# Nanobody design against Rickettsia conorii CspA

A lone tryptophan marks the binding site on the cold shock-like protein CspA of Rickettsia conorii, where it adjoins a patch of aromatic side chains bordered by lysines. All structures and binding changes described here were computed, not measured.

Target sequence: MATNIVGKVKWYNSTKNFGFIEQDNGGKDVFVHKSAVDAAGLHSLEEGQDVIFDLEEKQGKAYAVNLRIK

Starting nanobody: EVQLVESGGGLVQPGGSLRLSCAASGFTVEDAAMGWFRQAPGQEREFVALIYPLRGQTDYSDSARGRFTISRDNAKNTVYLQMNSLKPEDTGVYFCAARDVSRDTFSGDYDYWGQGTQVTVSS

Numbering runs sequentially along each chain and follows no antibody scheme. Every round made substitutions in the reference, the best binder so far, and was judged against it.

1. Arg99Glu replaced a CDR3 arginine that lay against target Lys61. The change was predicted to help binding and entered the reference. Glu99 formed a salt bridge with Lys61, and binder Ser107 and Asp109 engaged target Lys58. Turning a like-charge pairing into an attraction probably explained the gain.

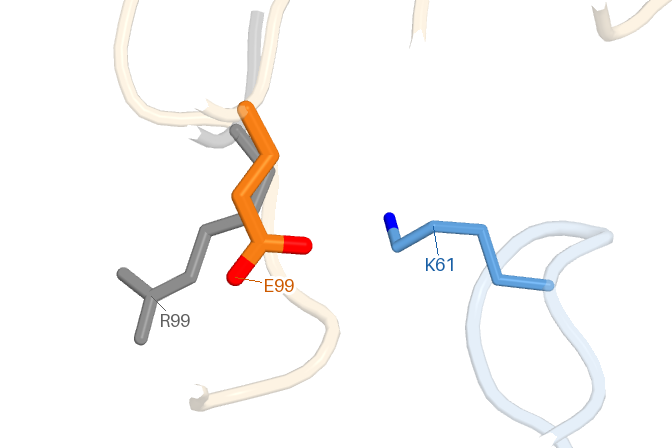
Arg99Glu beside target Lys61, with the old side chain gray, the new one orange and the target blue. Only one of the repeated predictions is pictured each time, with dashes for its possible hydrogen bonds; the discussion ignores those that don't recur across predictions.

2. Phe106Thr + Tyr110Thr exchanged two CDR3 rings, the first touching target Phe31, His33 and Tyr63, the second Gln59 and Lys61. With both, the binder was expected to bind less tightly. Thr106 made only a backbone hydrogen bond to target Lys58, and Thr110 hardly reached the surface. Lost aromatic packing was the likely cost, though neither position was tested alone.

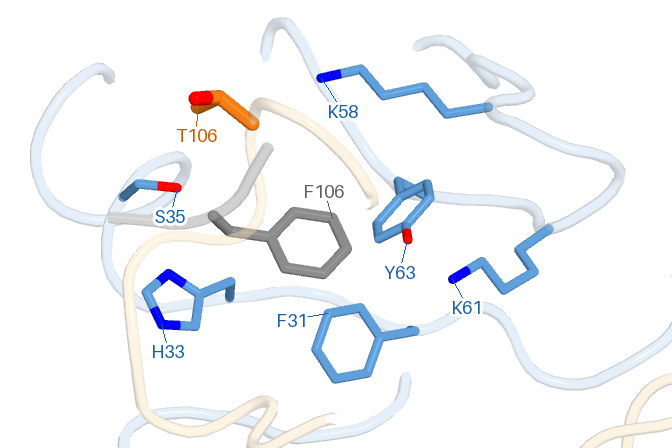
Phe106Thr with target Phe31, His33, Lys58 and Tyr63.

3. Gln57Asn shortened a CDR2 residue that touched target Phe20 and hydrogen-bonded to the backbone of Asp29. The modelled effect on binding was negligible, and the reference stood. Asn57 kept only the Phe20 contact, suggesting that the hydrogen bond contributed little.

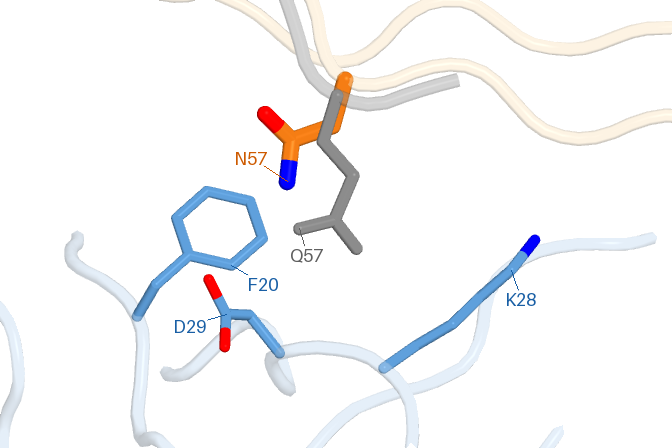
Gln57Asn with target Phe20, Lys28 and Asp29.

4. Ser107Ala removed the hydroxyl from a CDR3 residue whose backbone bonded to target Lys58. The binder was now predicted to bind less readily. That bond survived, but binder Gly108 lost its hydrogen bond to target Lys61, and Asp109 its salt bridge to Lys58. The serine may have supported the loop's shape.

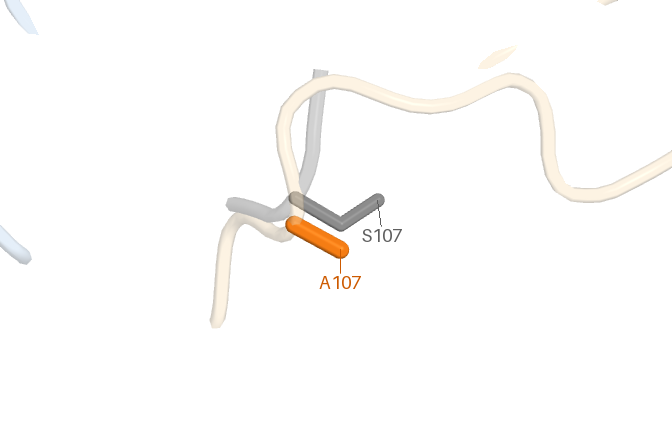
Ser107Ala, with no target residue near enough to be drawn.

5. Ala33Leu + Gln57Asn enlarged a CDR1 alanine that grazed target Lys61 and again shortened the glutamine beside Phe20 and Asp29. The pair helped predicted binding slightly and was carried forward. Leu33 packed against Lys61, while Asn57 stayed on Phe20. Since Gln57Asn alone had been neutral, the leucine's added packing probably supplied the gain.

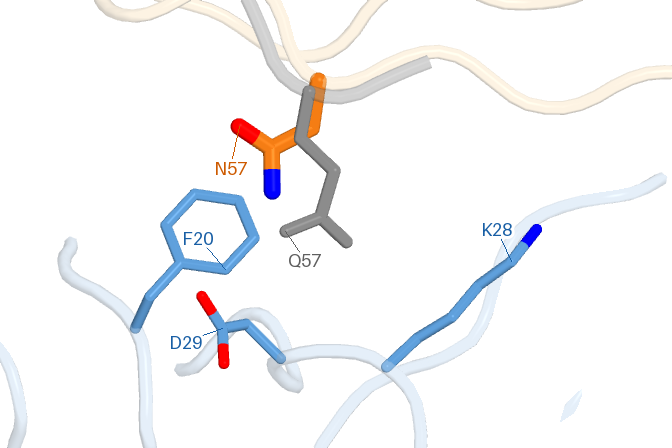
Gln57Asn, one of the paired substitutions, with target Phe20, Lys28 and Asp29.

6. Val101Leu lengthened a CDR3 side chain resting on target Phe18 and Phe31. With it, the binder was expected to bind less tightly. Leu101 added packing against target His33, but binder Leu33 lost contact with Lys61, and Asn57 with Phe20. The extra bulk may have disturbed the fit elsewhere.

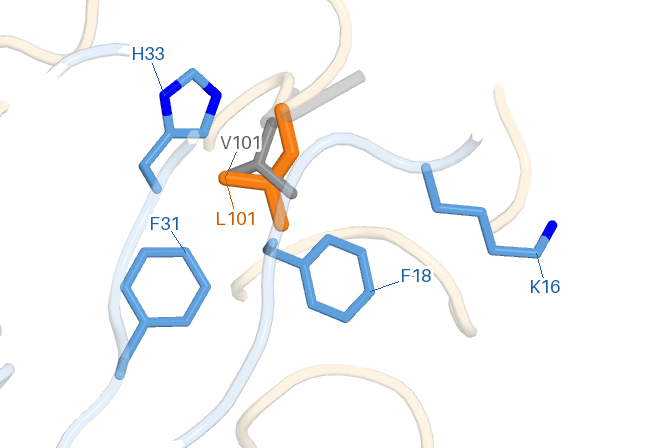
Val101Leu with target Lys16, Phe18, Phe31 and His33.

7. Ala32Tyr + Val101Leu + Arg103Gly changed a CDR1 alanine with no lasting contact, the valine on target Phe18 and Phe31, and a CDR3 arginine whose backbone bonded to target His33. The computed effect was favorable, and all three entered the reference. Tyr32 made no lasting contact either, Leu101 lay on Phe31, and Gly103 added a backbone hydrogen bond to target Asn17. Glycine may have let the loop accommodate the leucine, but no single substitution could be credited.

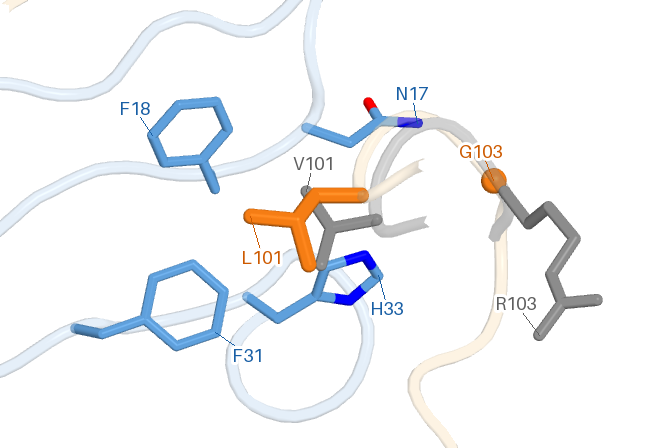
Val101Leu + Arg103Gly with target Asn17, Phe18, Phe31 and His33.

8. Asn57Pro replaced the CDR2 asparagine lying against target Phe20. The binder was predicted to bind as before, and asparagine was retained. Proline kept the same contact. Binder Asp59 gained a salt bridge to target Lys28 while Asp31 lost one to Lys16, possibly an even trade.

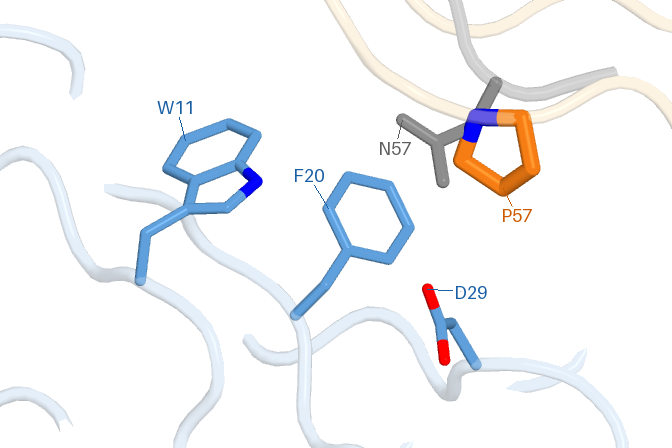
Asn57Pro with target Trp11, Phe20 and Asp29.

9. Leu54Gln + Tyr110Gln replaced a CDR2 leucine touching target Lys16 and Phe18, and the tyrosine on target Gln59. The change hurt predicted binding severely. Gln54 lost Phe18, and although Gln110 hydrogen-bonded to Gln59, the packing there was gone, including that of binder framework residues Phe37 and Phe47. Polar amides apparently made poor replacements for nonpolar surface, though each one's share was unresolved.

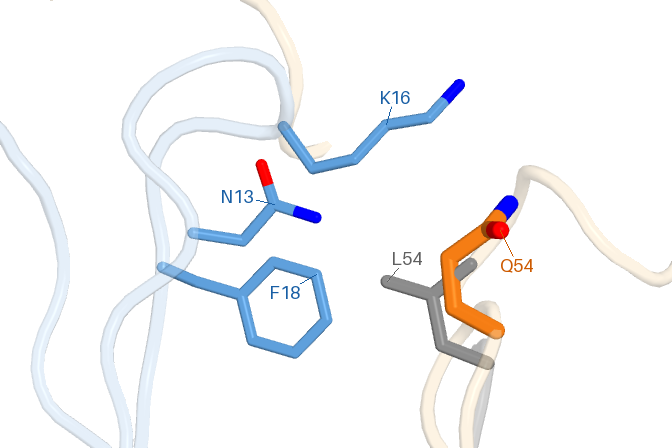
Leu54Gln with target Asn13, Lys16 and Phe18.

10. Gly103Leu added a side chain where the binder's backbone bonded to target Asn17 and His33. With it, the binder was expected to bind about as tightly, and glycine stayed. Leu103 kept the His33 bond, and binder Asp104 took over the link to Asn17. Glycine's flexibility therefore seemed dispensable.

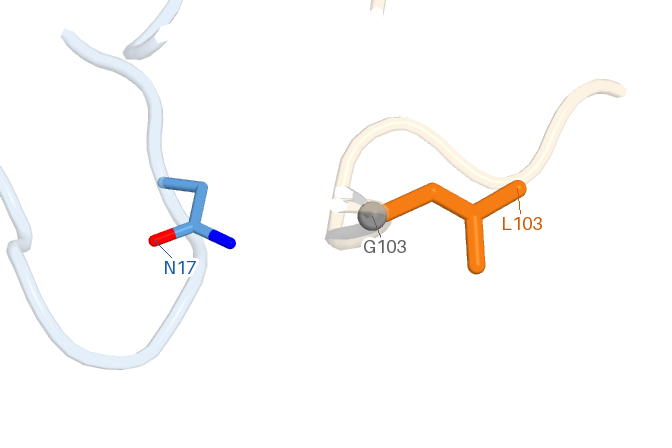
Gly103Leu beside target Asn17.

11. Asn57Pro + Glu99Arg altered the residue on target Phe20 and the glutamate paired with target Lys61. The modelled effect was strongly unfavorable. Pro57 touched Phe20 and Asp29, but Arg99 held no stable contact with the target. Because proline alone had been neutral, the likely cause was replacing the salt bridge with a repelling charge.

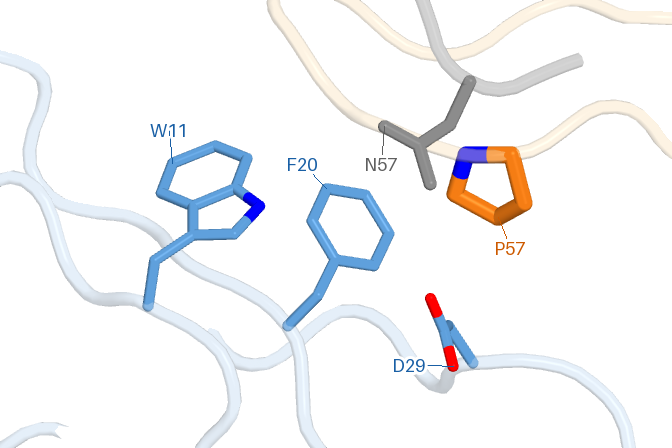
Asn57Pro, one of the paired substitutions, with target Trp11, Phe20 and Asp29.

12. Asn57His + Gly103Arg changed the asparagine on target Phe20 and the glycine bonded to Asn17 and His33. The binder was predicted to bind much as before, leaving the reference unchanged. His57 kept Phe20 and hydrogen-bonded to target Asp29, while Arg103 preserved both backbone bonds. Both positions appeared tolerant, the latter probably because it worked through its main chain.

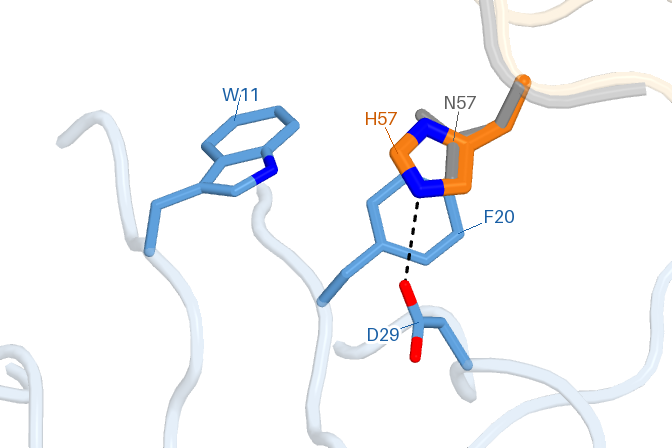
Asn57His with target Trp11, Phe20 and Asp29.

13. Glu99Gln + Thr105Tyr + Asp109Glu altered the CDR3 acids paired with target Lys61 and Lys58, plus a threonine that skimmed His33 and Ser35. The combination was computed to hurt binding. Gln99 and the backbone of Glu109 hydrogen-bonded to Lys61, and Tyr105 remained peripheral. Losing both salt bridges was the plausible cause, although the substitutions were not separated.

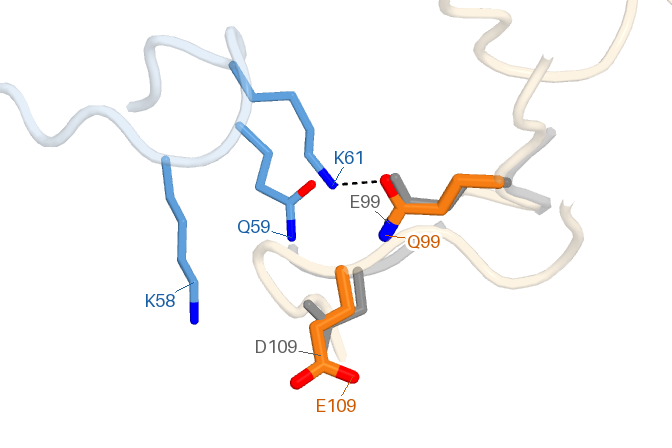
Glu99Gln + Asp109Glu with target Lys58, Gln59 and Lys61.

14. Arg55Lys + Thr58Asp changed two CDR2 residues, an arginine lying on target Trp11 and a threonine whose backbone bonded to target Lys28. With both, the binder was expected to bind less tightly. Each new residue made only glancing contact with its former partner. Lysine lacks the flat guanidinium group that can stack on tryptophan, which may have mattered, but either substitution could have been responsible.

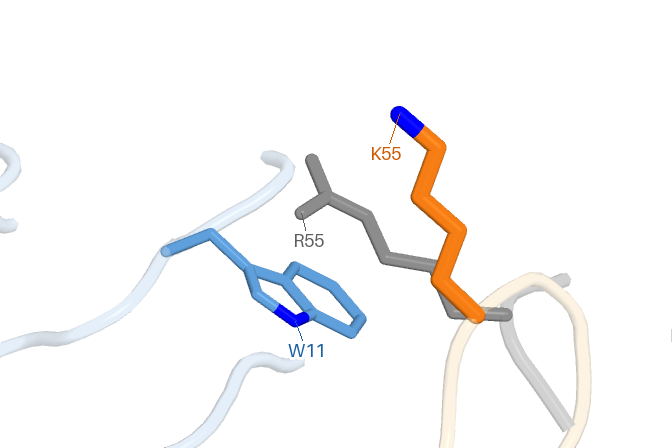
Arg55Lys beside target Trp11.

The best design was the reference established in round 7, carrying Ala32Tyr + Ala33Leu + Gln57Asn + Arg99Glu + Val101Leu + Arg103Gly. It was predicted to bind far better than the starting nanobody, and its interface was modelled with confidence.

Final nanobody: EVQLVESGGGLVQPGGSLRLSCAASGFTVEDYLMGWFRQAPGQEREFVALIYPLRGNTDYSDSARGRFTISRDNAKNTVYLQMNSLKPEDTGVYFCAAEDLSGDTFSGDYDYWGQGTQVTVSS

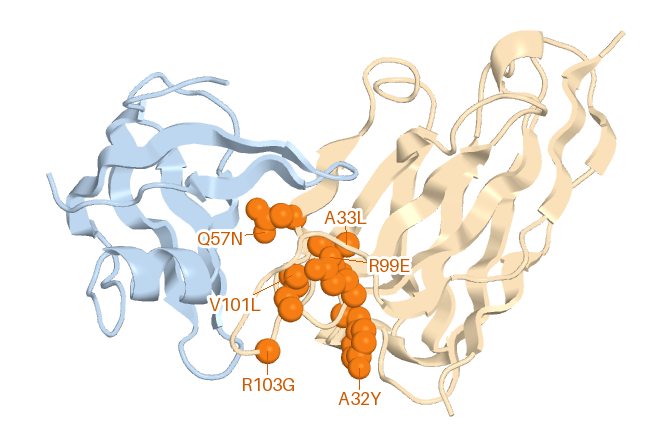
The final complex, with the target pale blue, the binder pale orange and the substituted side chains as orange spheres.

The predictions favored a binder that covered the target's aromatic patch and met the bordering lysines with acids. The clearest preference was glutamate at binder position 99, opposite target Lys61, with a smaller likely benefit from leucine at 33. Binder Ser107 was preferred to alanine, perhaps because it helped hold Asp109 against target Lys58.

Evidence from combined substitutions favored large nonpolar or flat side chains on the binder: Leu54 on target Phe18, Arg55 on Trp11, Phe106 among Phe31, His33 and Tyr63, and Tyr110 on Gln59. Binder positions 57 and 103 accepted varied residues, while leucine at 101 was favorable only in combination. The changes to avoid were a positive charge at 99, loss of the CDR3 salt bridges, and polar replacements for the nonpolar packing residues.